User: Which surface of the target does this minibinder cover? The target is a DinB family protein from a Flavobacteriales bacterium.

Target sequence: MKNKRANAMTGSLILSLQRHQQVFAGLFANVSRDQINWRSERGKWNMLEAVCHLLDEEREDFRARVKSILDDPTQPLPPIDPEGWVITRKYAEQDFDITVTGFLNERETSVAWLKSLKDPQWDNTYQHPKLGPMSARLFLTNWVAHDLLHIRQITRMHYQYLAANTDISLDYAGKW

Starting binder: NEEERAERREYLLRRLREIAERMKEQDLSPADRDFMQWMAKFALDMAQDDDDFDEAEDLIRRIENMLD

Modelled complex:
Amino acid sequence: MKNKRANAMTGSLILSLQRHQQVFAGLFANVSRDQINWRSERGKWNMLEAVCHLLDEEREDFRARVKSILDDPTQPLPPIDPEGWVITRKYAEQDFDITVTGFLNERETSVAWLKSLKDPQWDNTYQHPKLGPMSARLFLTNWVAHDLLHIRQITRMHYQYLAANTDISLDYAGKW
Amino acid sequence: NEEERAERREYLLRRLREIAERMKEQDLSPADRDFMQWMAKFALDMAQDDDDFDEAEDLIRRIENMLD
Repeated sequence: MKNKRANAMTGSLILSLQRHQQVFAGLFANVSRDQINWRSERGKWNMLEAVCHLLDEEREDFRARVKSILDDPTQPLPPIDPEGWVITRKYAEQDFDITVTGFLNERETSVAWLKSLKDPQWDNTYQHPKLGPMSARLFLTNWVAHDLLHIRQITRMHYQYLAANTDISLDYAGKW
Repeated sequence: NEEERAERREYLLRRLREIAERMKEQDLSPADRDFMQWMAKFALDMAQDDDDFDEAEDLIRRIENMLD
């Protein structure tokens, strides 16, 4: 009973990652260069930096860590450097179209890989000395949550760009 | 106001970049590095997305203390 519900939820999470590919594709489609580089406030990411972050997190965080725990939960987690990558990988200088295409292709690869797994042991658990148990299921679940947080972030970038480029009050639509 | 918010965000982001450099320079255990990166990731999200600057700064200070 418990494993059947947990496995059904896992399938739903994988389908969510697949659905989010189309959501991101829509959010990044037909965006002008002015909007891509626009920042709502000094220091906040623009849309280019956001998609650079998504690409690196796909390859080197969520997919890598899920795979690592499924393969051998006794091994240290693959390293990440999300705050450092912004500088060392020069996010603000990357090509938007290449990065968007790269992210969407990596997501397609991620979904295909997840669907190919035969009887994956989602409860395989890395015992983090400081953070406690971290299962493959925890990382898959947080992968979906991470998507939703960035969909919100990118949607907010669109909303704020609209607001910055019109004299018409947006209050009729509601409050963010 | 917006200017105060932007200045605080820039300050926190600068500290996060400095933390990232320090973590590369020190001989940290894999577990300590991962724990600090986990906190830094949350602090980055808080400074980038919402104005949870107090919580972001608490995480940054915790990382800085571990590196000191």

Model: The binder's first helix runs along the target's E41–W45 loop and the stretch from D81 to I87. Its second helix reaches from the target's H128–L131 loop, past E57, D61 and R65, to R152, Q153 and R156. All structures and outcomes here are computed, and none has been tested experimentally.

User: What does the first step, D49N+D50Y in the second helix, do?

Model: Predicted affinity decreases. Position 49 keeps its hydrogen bond to target Q153 but loses its backbone bond to R156, and position 50 trades a salt bridge with target R152 for a hydrogen bond. Removing acids beside arginines is a plausible cost.

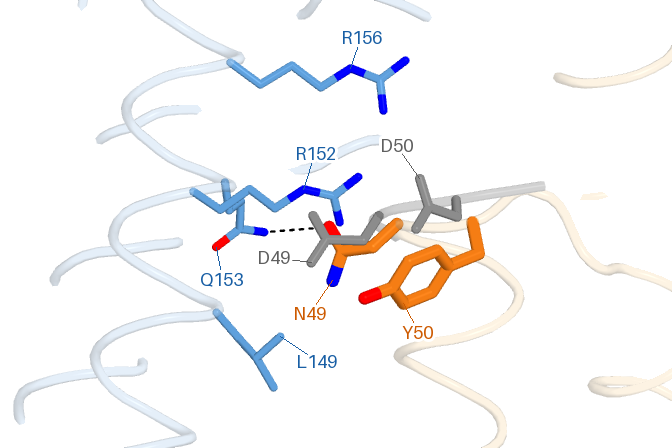
D49N+D50Y near target R152, Q153 and R156, with old side chains gray, new ones orange and target residues blue. Only one of the repeated predictions is pictured each time, with dashes for its possible hydrogen bonds; the text goes by what most predictions agree on, which may be fewer bonds.

User: And L44H+D49S, in the same helix?

Model: This is a far poorer predicted binder. Histidine still lies against target W45 and E83, adding a hydrogen bond to E83, but serine loses touch with target Q153 and R156. Either substitution could be responsible.

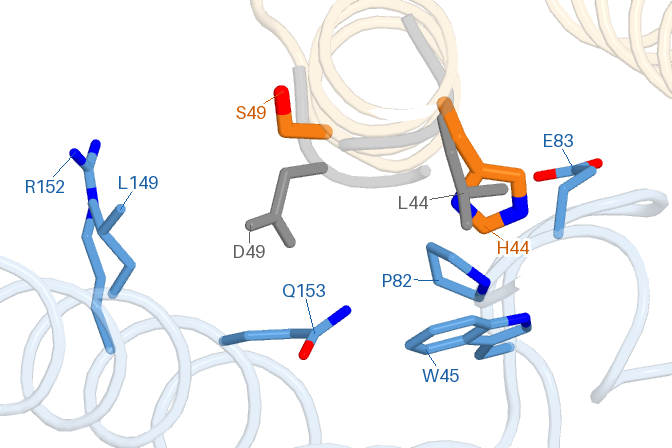
L44H+D49S with target W45, E83 and Q153.

User: What about Q37E, facing target I80?

Model: The calculation disfavors it. Glutamate gives up a hydrogen bond to target D81 and pairs with R65, while binder D34 loses its links to target R65 and H128. The two acids may compete for one arginine.

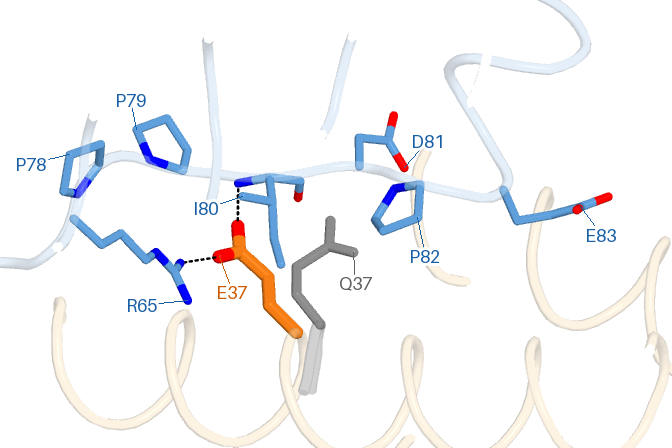
Q37E with target R65, I80 and D81.

User: How does E7N fare in the first helix?

Model: Predicted affinity is essentially unchanged. Glutamate only grazes target R42, and asparagine's new hydrogen bond to it brings no evident gain. The starting design remains the running best.

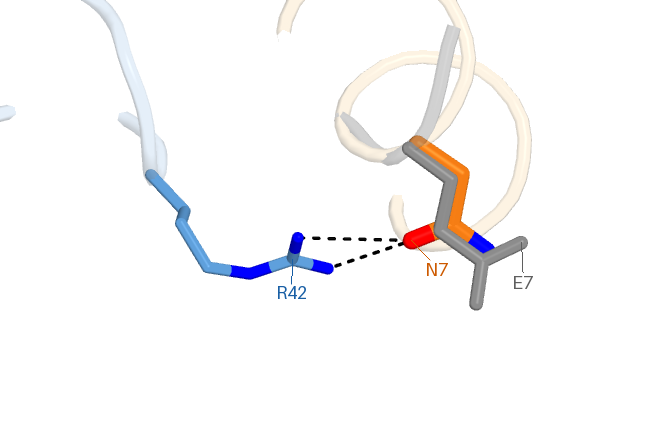
E7N beside target R42.

User: Next is A31R, early in the second helix.

Model: It is expected to be a much weaker binder. Arginine keeps alanine's contact with target P129 and adds Y126, Q127 and H128, but salt bridges vanish between binder D32 and target K130, and between binder K41 and target D61. The long, positive side chain may unsettle the helix's fit.

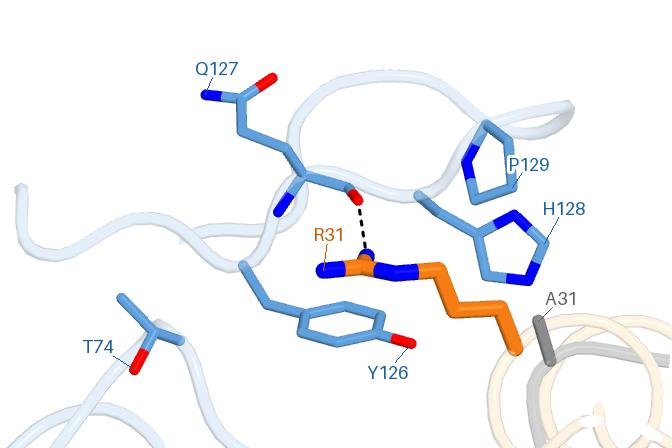
A31R with target Y126, Q127, H128 and P129.

User: What happens with E7L+D34E?

Model: The pair is predicted to destabilize the complex. Position 7 still only brushes target R42. The longer acid at 34 reaches target L77 and Y126 but abandons the R65 salt bridge, which is the likelier cost.

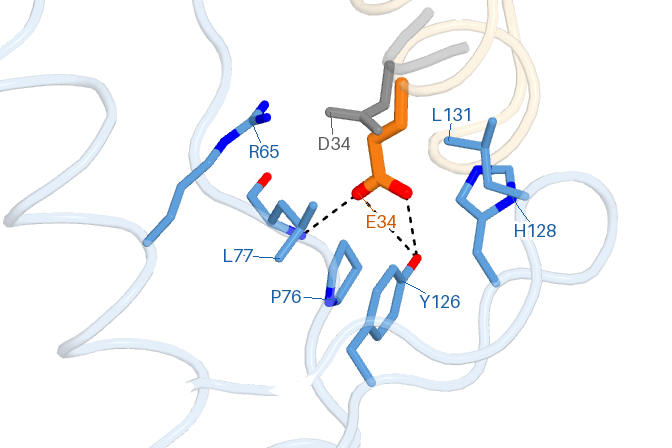
D34E with target R65, L77, Y126 and H128.

User: And K24R+K41N, one in each of those helices?

Model: The calculation strongly disfavors them, and finds no reliable binding arrangement. In the running best, binder K24 pairs with target D81, and binder K41 with target E57 and D61. Asparagine lacks the reach and charge for the latter role, though K24R may also contribute.

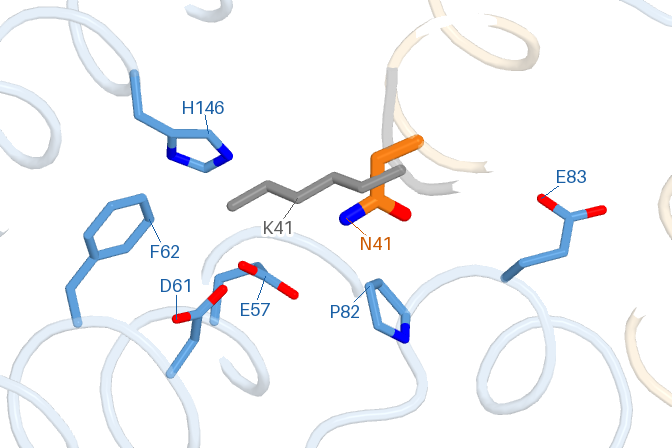
K41N near target E57, D61 and P82.

User: What does L44K+Q48L do?

Model: Predicted affinity decreases sharply. Lysine forms a salt bridge with target E83 but leaves W45, and leucine drops glutamine's hydrogen bonds to the target backbone at G43 and W45. Both positions let go of the tryptophan, suggesting that it matters.

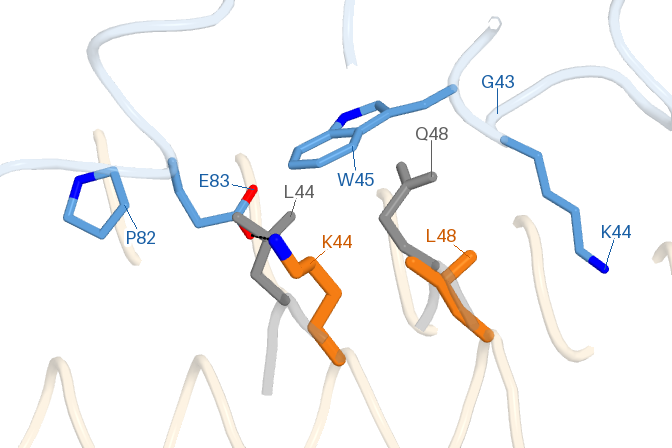
L44K+Q48L with target G43, W45 and E83.

User: How about D32E?

Model: It makes a poorer predicted binder. Aspartate pairs with target K130, whereas glutamate holds no lasting contact. The charge is the same, so length probably matters.

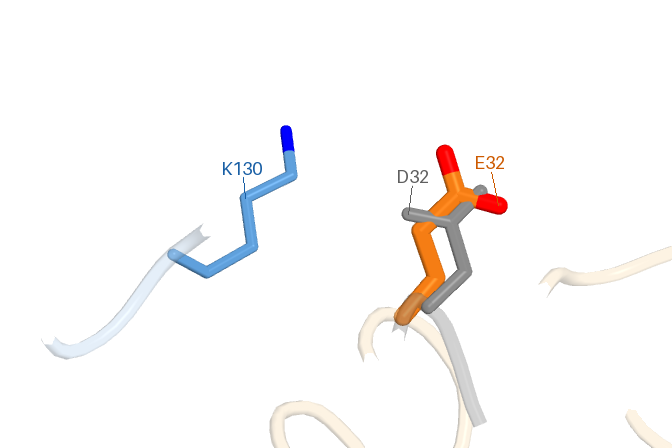
D32E near target K130.

User: Back at position 31, what about A31D?

Model: The calculation favors it, making it the running best. Aspartate keeps the contact with target P129 and adds hydrogen bonds to Y126 and, through its backbone, H128. Arginine reached these residues too, so the difference may lie in a short, negative side chain near target K130.

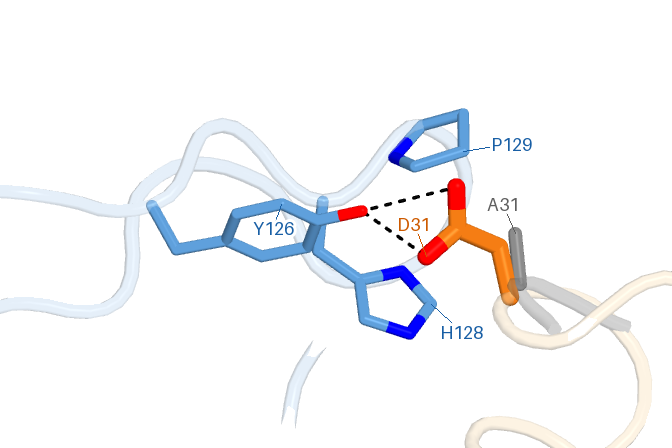
A31D with target Y126, H128 and P129.

User: With A31D in place, what does K24R+D49L do?

Model: The result is expected to be a far weaker binder. Arginine preserves the salt bridge to target D81, and leucine still touches target Q153, but the backbone bond to R156 goes. Losing an acid there may hurt, although K24R is never tested alone.

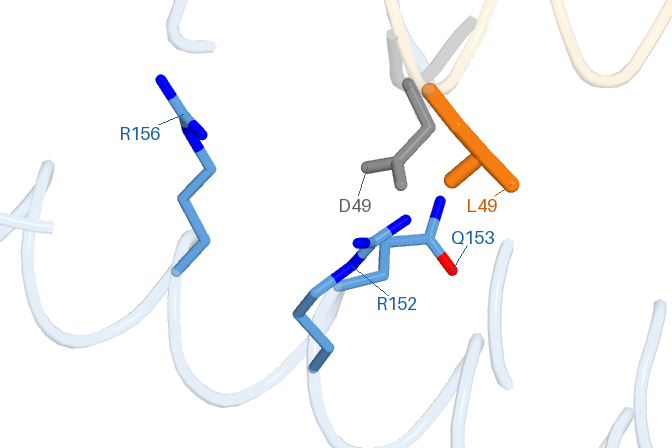
D49L with target R152, Q153 and R156.

User: And E7D+A20S, both in the first helix?

Model: Predicted affinity increases, and both join the running best. Aspartate turns a glancing contact with target R42 into a salt bridge. Serine stays against target E83, as alanine did, and adds a hydrogen bond to D81. Either or both could account for the gain.

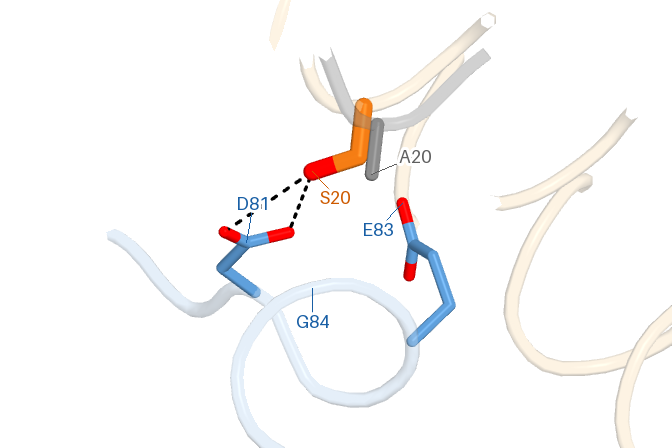
A20S with target D81, E83 and G84.

User: What does Q37S do?

Model: It is predicted to destabilize the complex. Like glutamine, serine touches target I80 and bonds to its backbone, so the contacts leave this unexplained.

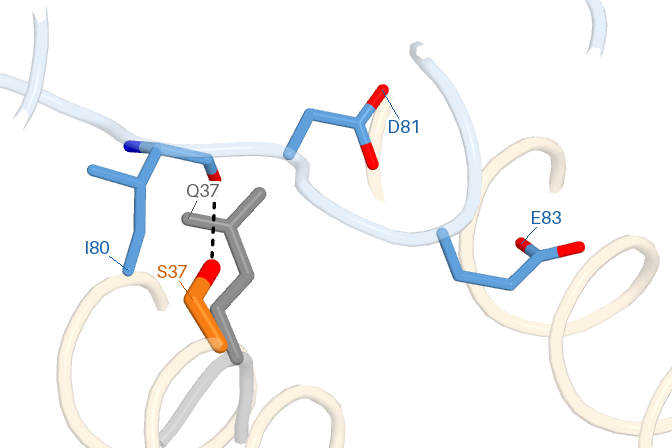
Q37S with target I80, D81 and E83.

User: How does A6K fare, next to target R42?

Model: It is a poorer predicted binder. Lysine touches target E41 as well as R42, but binder R9 and Q37 lose hydrogen bonds to the target backbone. A long, positive side chain may fit awkwardly against that arginine.

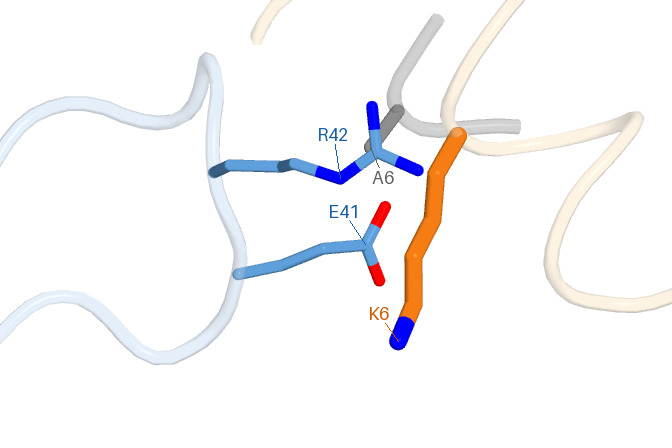
A6K with target E41 and R42.

User: What about A6T+K41M?

Model: Predicted affinity decreases steeply, with no trustworthy placement of the binder. Threonine replaces the alanine against target R42, and methionine cannot form lysine's salt bridges to target E57 and D61. The earlier pair that removed this lysine fared similarly, which points to its charge, though neither step isolates it.

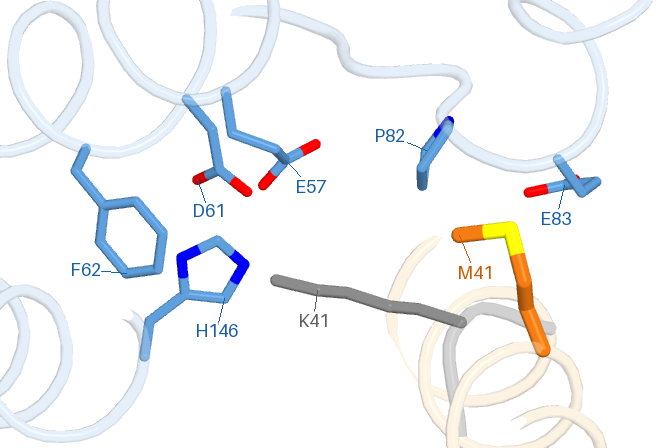
K41M laid onto the earlier design's pose, near target E57, D61 and P82.

User: And R17H, in the first helix?

Model: It is predicted to stabilize the complex and becomes the running best. Histidine rests on target I87, as arginine did, while hydrogen bonds elsewhere are both gained and lost. A compact, mostly neutral ring may suit that hydrophobic neighbor, but the contacts give no clear answer.

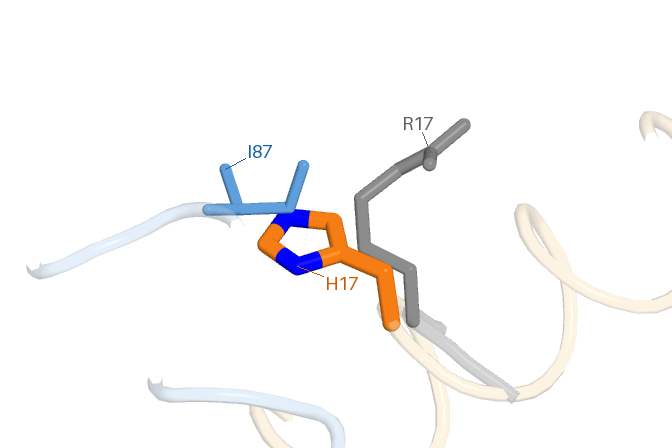
R17H against target I87.

User: Which design is best overall?

Model: The one carrying E7D+R17H+A20S+A31D, a far better predicted binder than the start, with a confidently modelled interface.

Final binder: NEEERADRREYLLRRLHEISERMKEQDLSPDDRDFMQWMAKFALDMAQDDDDFDEAEDLIRRIENMLD

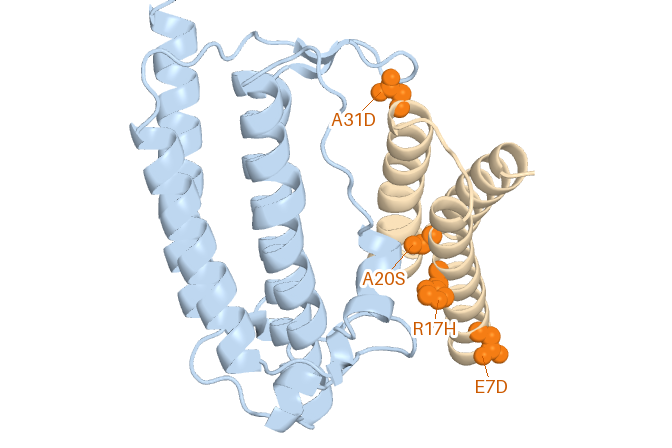
The final complex, target pale blue and binder pale orange, with side chains that differ from the start as orange spheres.

User: What does this target want from a binder?

Model: The predictions favor matched charges on side chains of suitable length. Lysine at binder position 41 appears central, facing target E57 and D61. Aspartates are favored at 31 by the target's Y126–P129 stretch, at 32 for K130, and probably at 34 for R65 and 49 for Q153 and R156.

Among the binder's other positions, they favor glutamine at 37 near target I80, histidine at 17 on I87 and alanine at 6 against R42. Evidence from paired substitutions also supports binder L44 and Q48 against target W45, and binder D7 and S20 beside target R42 and D81 respectively.

The calculation disfavors long, positive side chains at binder positions 6 and 31, a longer acid at 32, and glutamate or serine at 37. Pairs that remove the charge at 41 or 49 also lower predicted affinity, and new contacts often fail to compensate when an existing salt bridge is lost.